# Nanobody substitutions against Escherichia coli protein rep

Target, protein rep from Escherichia coli (possibly one domain of it): LAENPTARWLFLTLTVKNPPVGELRETLKQMNAAWERLTNRKEFAPVLGWLRSTEITYGNVLGGCHPHFHVVLWVPSSWF

Starting binder, a 124-residue nanobody (VHH): QVQLVESGGGLVQPGGSLRLSCAASGFTSDDYVMAWFRQAPGKEREGVSWLRWSDGSPTYVDSVKDRFTISRHNANNTVYLQMNMLKPEDTAIYYCAAIVPDYRRRPGGLLVYWGQGTQVTVSS

The predicted pose of the binder on its target:
């Protein structure tokens, strides 16, 4: 039986322009702050729950990295 | 109560393949997401792949896309992670996870249930 047909799972990937490796910590700090601002917006209030995971990949050449947030969200169907 | 048991880890050479299994029990609905996470020594646990149980929709992190496949067997509530073209960077303890709504704390919460983990080592 369906438990709650009025809500659905949504998957998001969030990324930024690739920083040099030496700037990764500051870039992650800025990404975390941006996420906090997003979750504090009134438009985010209907989100019923979320889980965020960080992925960092590196290029072939020193000085490049690719930070990502992967987010699983539980949201009401009316959000669409 | 939700229980998760992983299996299928082991030692494999670069370029090799492994198939991880996660036997799940204790769910009362299909409103959940099954996931694989991994944790390498000295690093934070990170997501690898997610599967929405209701329709089987998969999602992958970029580092494993095209190499790993998450799948399911509905009748026995088992989730698989087929891992191909393995690299030393894939070495980690792999955890099965179930992400469910916390109906007691709506809105606001998800519950995450974790398995015990299974070691995957990619080394020549």

The site is a set of target strands bearing Trp9, Phe11, Leu48, Leu51, Glu55, His70 and Trp74, together with the target's N-terminal loop. Numbering runs sequentially along each chain, without an antibody scheme.

All structures and outcomes here come from computation, and no affinity has been measured. Each candidate is built on and compared with the reference, the best design so far, which is initially the starting binder.

## 1. D31I + R106N

D31I + R106N is expected to reduce affinity. In the reference, CDR1 Asp31 rests against target Glu3 and Trp74, while CDR3 Arg106 only grazes target Leu48. Both lose their charge, but the candidate has no reliable pose to show which change matters.

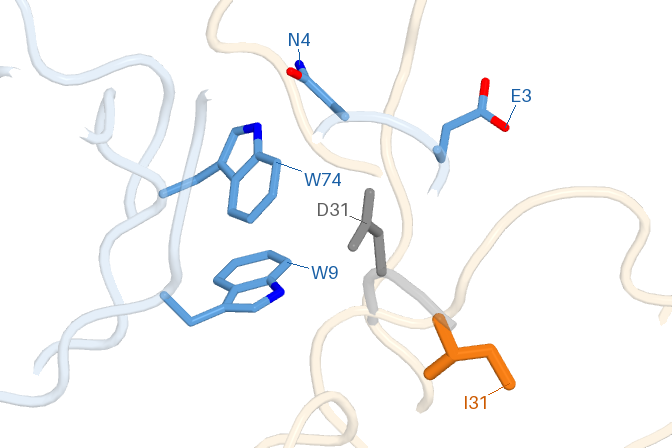
D31I overlaid on the earlier pose near Glu3 and Trp74, with the old side chain gray, the new one orange and target residues blue. These views use one predicted model apiece and draw its polar contacts as dashes; only those that persist from model to model count as bonds in the text.

## 2. S29N + I99F

Predicted affinity is lower with S29N + I99F. CDR1 Ser29 lies against target Glu3, and CDR3 Ile99 against target Trp9 and Leu51. A rigid ring may fit that hydrophobic spot poorly, although the placement is uncertain and Asn29 could also contribute.

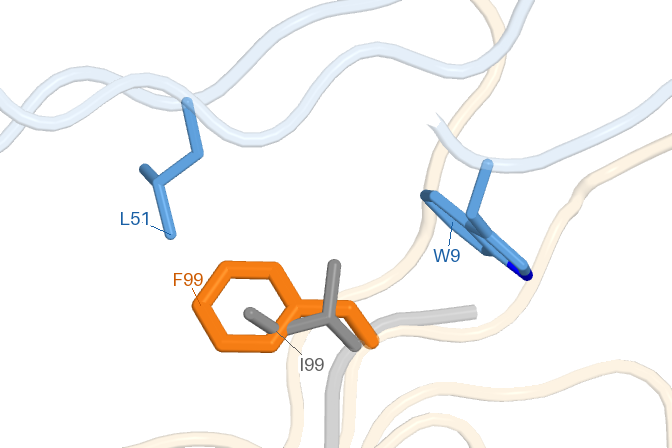
I99F overlaid on the earlier pose, with target Trp9 and Leu51.

## 3. I99M + R106H

I99M + R106H is expected to be a weaker binder. Methionine stays hydrophobic but lacks the branching that Ile99 presents to target Trp9 and Leu51. His106 replaces a marginal contact with target Leu48. Without a dependable model, the two effects cannot be separated.

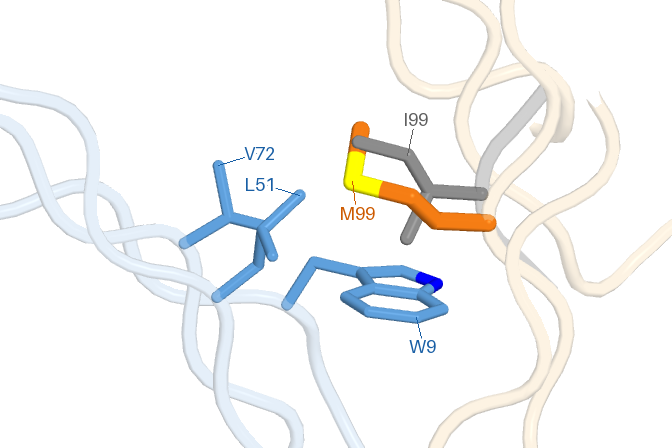
I99M beside target Trp9, Leu51 and Val72.

## 4. R106Y + G109V

R106Y + G109V lowers predicted affinity. Binder Gly109 shares a backbone hydrogen bond with target Leu48, which Arg106 merely brushes. Valine restricts the backbone and could disturb that pairing, but this is an inference, since the candidate cannot be placed with confidence.

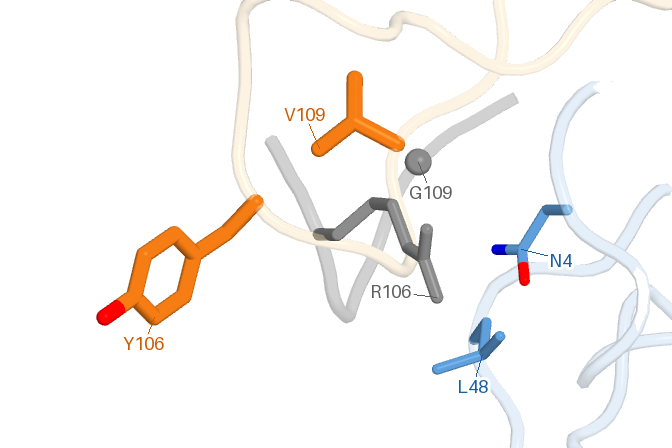
G109V + R106Y overlaid on the earlier pose, with target Asn4 and Leu48.

## 5. P101D + Y103R

Weaker binding is expected from P101D + Y103R. CDR3 Pro101 sits against target Trp9 and Trp74, and Tyr103 skims target Glu3, Asn4 and Trp74. A carboxylate is probably a poor partner for those two rings, though no trustworthy pose confirms it.

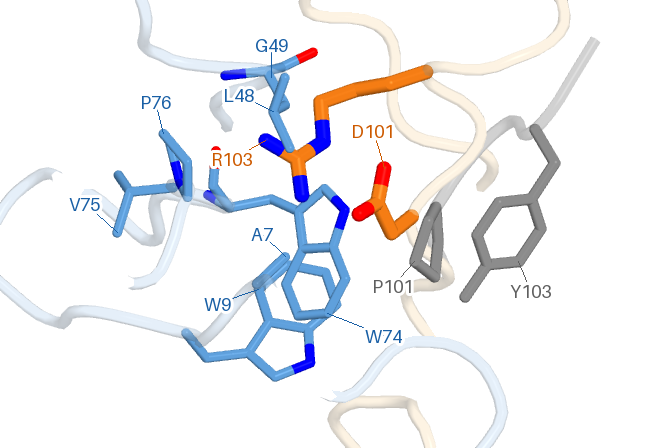
P101D + Y103R overlaid on the earlier pose, near target Trp9 and Trp74.

## 6. I99Y

I99Y alone is expected to reduce affinity. The fit of binder Ile99 against target Trp9 and Leu51 gives way to an unresolved interface. Together with the phenylalanine and methionine candidates, this suggests that the position prefers a compact, branched side chain.

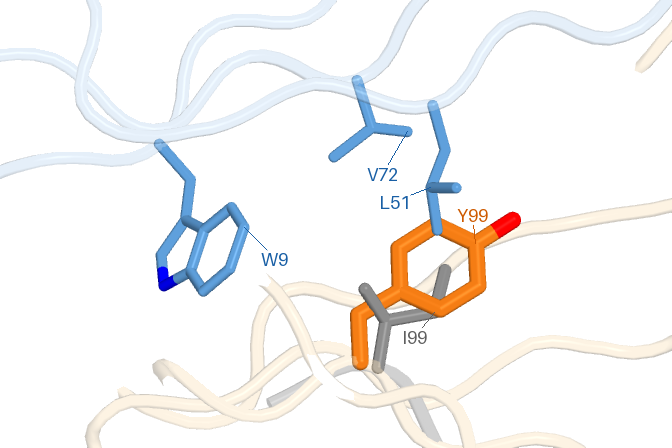
I99Y with target Trp9, Leu51 and Val72.

## 7. Y32V + P101I

For Y32V + P101I, predicted affinity falls. CDR1 Tyr32 has only slight contact with target Trp9, whereas Pro101 meets both Trp9 and Trp74. Isoleucine keeps the nonpolar character but not the ring that may shape CDR3. The new contacts are undetermined.

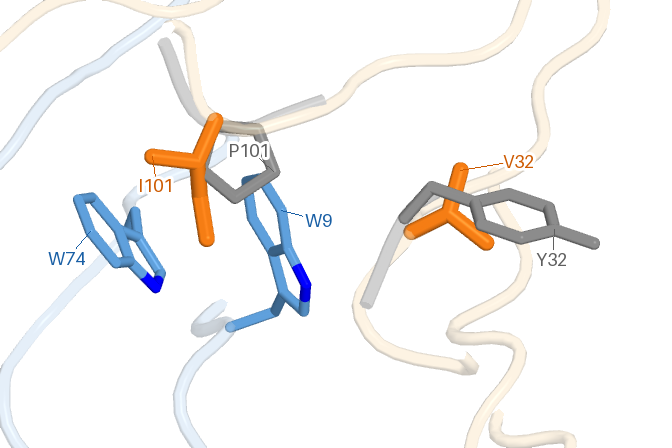
Y32V + P101I near target Trp9 and Trp74.

## 8. V112A

V112A is expected to bind more weakly, and its pose is uncertain. CDR3 Val112 scarcely reaches target Leu51, so direct contact does little to explain the loss. Its bulk might help support the loop.

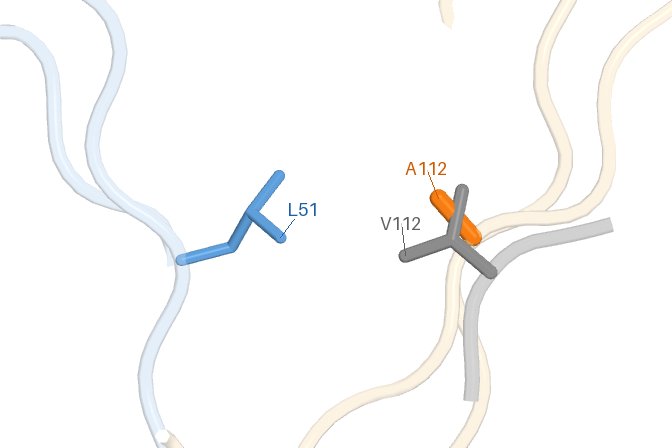
V112A next to target Leu51.

## 9. W50Y + I99Y

Predicted affinity drops with W50Y + I99Y. The binder's CDR2 Trp50 covers target Phe11, His70 and Val72, and tyrosine offers a smaller surface. No firm pose emerges, but that is also true of I99Y alone, so the cost of W50Y is unknown.

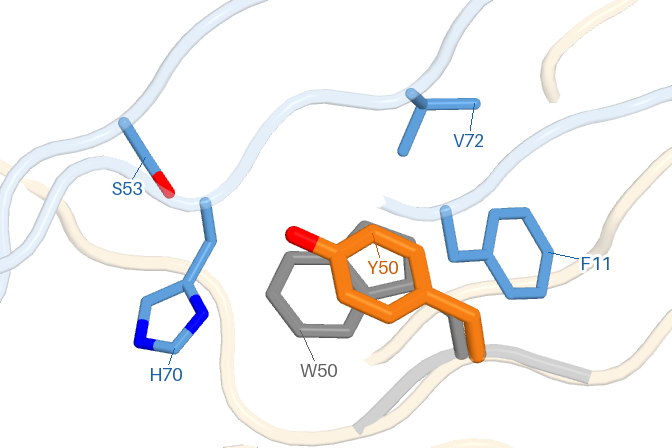
W50Y among target Phe11, Ser53, His70 and Val72.

## 10. L110W

L110W is expected to be a weaker binder. CDR3 Leu110 nestles against the target's Trp9, Gly49 and Trp50. The candidate does not settle into a credible pose, plausibly because an indole is too large for the space.

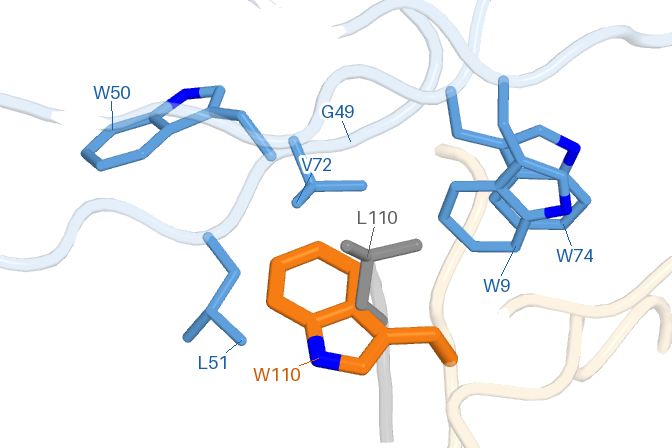
L110W with target Trp9, Gly49, Trp50 and Trp74.

## 11. P101L + Y103K

P101L + Y103K is expected to reduce affinity. Leucine replaces the proline on target Trp9 and Trp74, lysine replaces the peripheral Tyr103, and the binding mode becomes unclear. Acidic and aliphatic replacements of Pro101 have fared similarly, although each came with a second substitution.

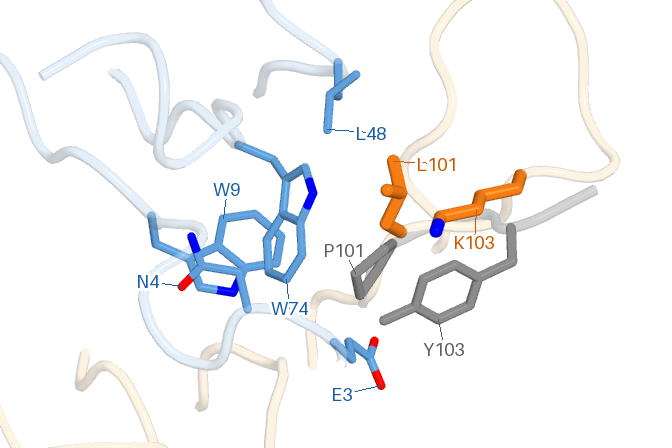
P101L + Y103K near target Glu3, Asn4, Trp9 and Trp74.

## 12. D30K + Y32V

D30K + Y32V is expected to enhance affinity greatly. CDR1 Asp30 has no stable target contact, whereas Lys30 lies against target Leu1 and Glu3 and forms a backbone hydrogen bond with target Ala2. Val32 grazes target Trp9, as tyrosine does.

Replacing a negative charge with a positive one near Glu3 may help CDR1 engage the N-terminal loop, but D30K is not tested alone. Both substitutions carry forward into the new reference.

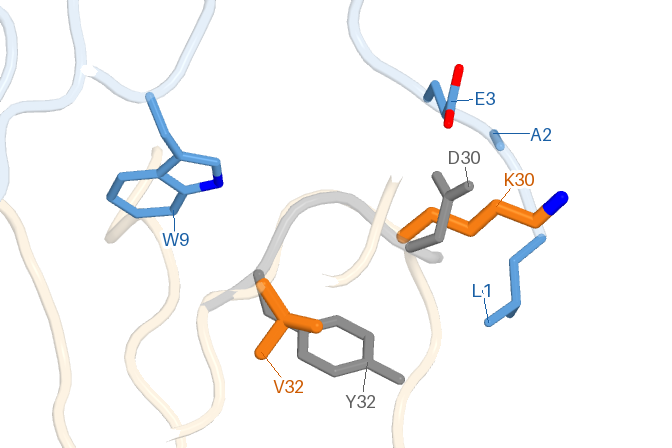
D30K + Y32V with target Leu1, Ala2, Glu3 and Trp9.

## 13. R52Y + Y103W + V112F

Predicted affinity is far lower with R52Y + Y103W + V112F. CDR2 Arg52 leans on target Trp9 and hydrogen-bonds to its backbone. Binder Tyr103 lightly touches target Asn4 and Trp74, and Val112 is marginal at target Leu51. The added ring bulk may crowd the interface, but no reliable pose shows where.

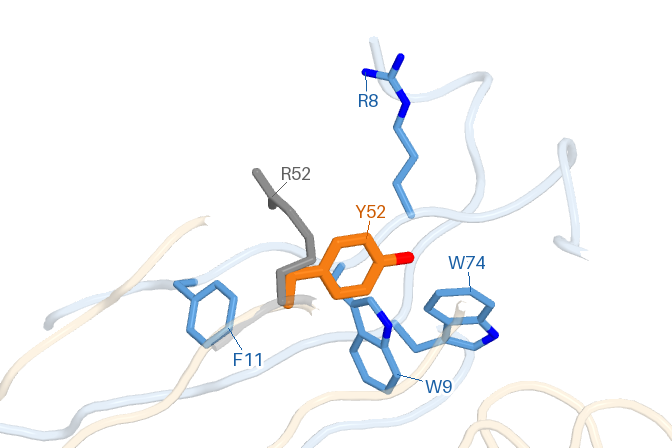
R52Y overlaid on the earlier pose, with target Arg8, Trp9, Phe11 and Trp74.

## 14. S54N + Y103W + R106S

S54N + Y103W + R106S is expected to be a weaker binder. CDR2 Asn54 gains a hydrogen bond to target Glu3, which serine only brushes. However, binder Trp103 and Ser106 make no lasting target contact, so the light touch of Tyr103 and the packing that Arg106 now has on target Leu48 are lost. These losses may outweigh the new bond.

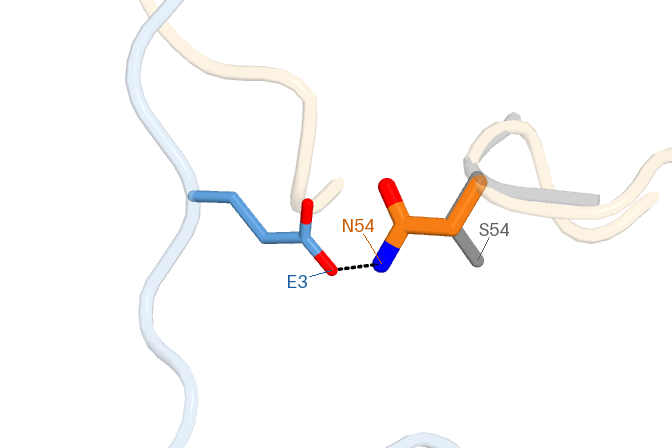
S54N beside target Glu3.

## 15. D31L + V100T + P107A

D31L + V100T + P107A is expected to reduce affinity sharply, leaving no dependable pose. In this reference, binder Asp31 contacts target Glu3, Asn4 and Trp74 and hydrogen-bonds to the Asn4 backbone, which a leucine side chain cannot do. CDR3 Val100 only skims target Trp9, and Pro107 target Val47 and Leu48, but either could influence loop shape.

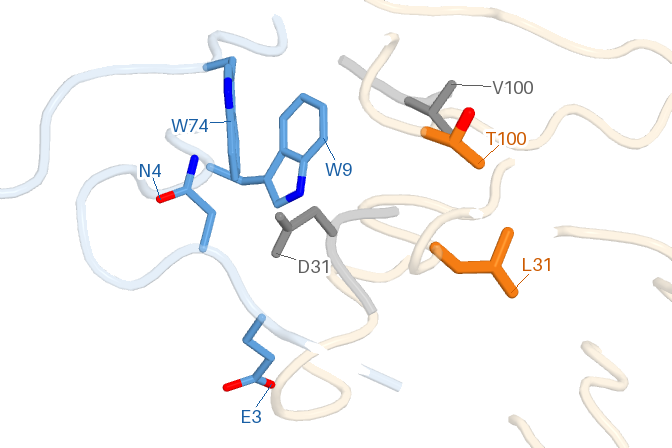
D31L + V100T overlaid on the earlier pose, with target Glu3, Asn4, Trp9 and Trp74.

## 16. G108A

With G108A, predicted affinity is higher. CDR3 Gly108 in the reference makes only glancing contact with the target's Leu48, Gly49 and Trp50, whereas Ala108 packs against Leu48. The added methyl probably supplies a small hydrophobic contact and may steady the loop. This candidate becomes the reference.

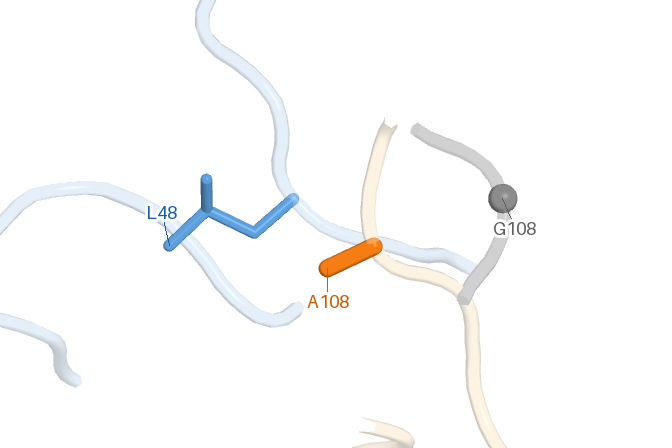
G108A beside target Leu48, with the old binder overlaid on the new pose.

## 17. S29T + R52Q + T59K

S29T + R52Q + T59K is expected to be a stronger binder. Binder Thr29 keeps the hydrogen bond that serine makes to the target Ala2 backbone. In CDR2, Lys59 rests on target Phe11 as threonine does, and Gln52 stays against target Trp9 but loses the arginine's hydrogen bond. These contacts do not explain the gain. All three substitutions are kept.

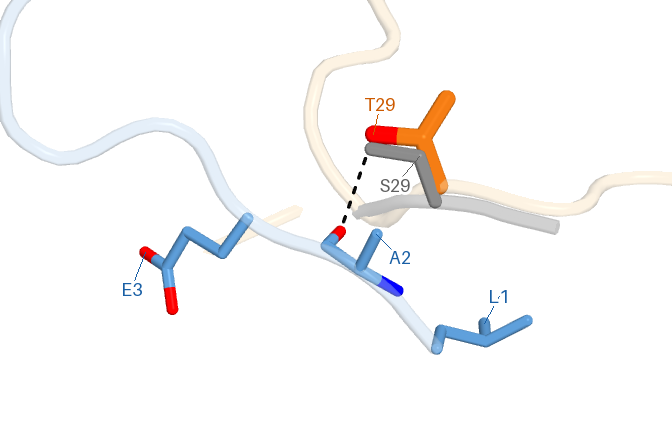
S29T with target Leu1, Ala2 and Glu3.

## The resulting design

Candidate 17 is the best overall, combining S29T + D30K + Y32V + R52Q + T59K + G108A. Its modelled interface is confident, and its predicted affinity is far higher than that of the starting binder.

Final sequence: QVQLVESGGGLVQPGGSLRLSCAASGFTTKDVVMAWFRQAPGKEREGVSWLQWSDGSPKYVDSVKDRFTISRHNANNTVYLQMNMLKPEDTAIYYCAAIVPDYRRRPAGLLVYWGQGTQVTVSS

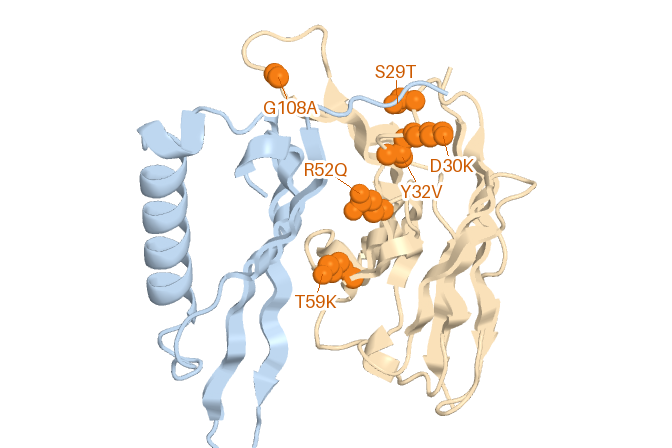
The final complex, with the target pale blue, the binder pale orange and side chains that differ from the start as orange spheres.

## What the target wants

The predictions favor compact nonpolar side chains around target Trp9, supplied by binder Val33, Ile99, Pro101 and Leu110. Binder Trp50 adds a broad ring over target Phe11 and His70. At target Leu48, the favored arrangement is a small methyl from binder Ala108 beside the backbone pairing of Gly109, while Val112 meets target Leu51.

At the edges, the predictions favor hydrogen bonding. Binder Thr28, Thr29 and Lys30 bond to the backbone of target Ala2, and Asp31 to that of Asn4. Framework Gly47 bonds to target Ser53, and Asp62 and Ser63 to target Glu55, although these positions are never varied. Binder position 52 can do without its hydrogen bond, with glutamine still covering Trp9.

The clearest substitutions to avoid are I99Y, L110W and V112A, each of which lowers predicted affinity alone. On weaker evidence from combined substitutions, the predictions also disfavor replacing Pro101, Tyr103 or Arg106, adding bulk at Gly109, or making Asp31 hydrophobic.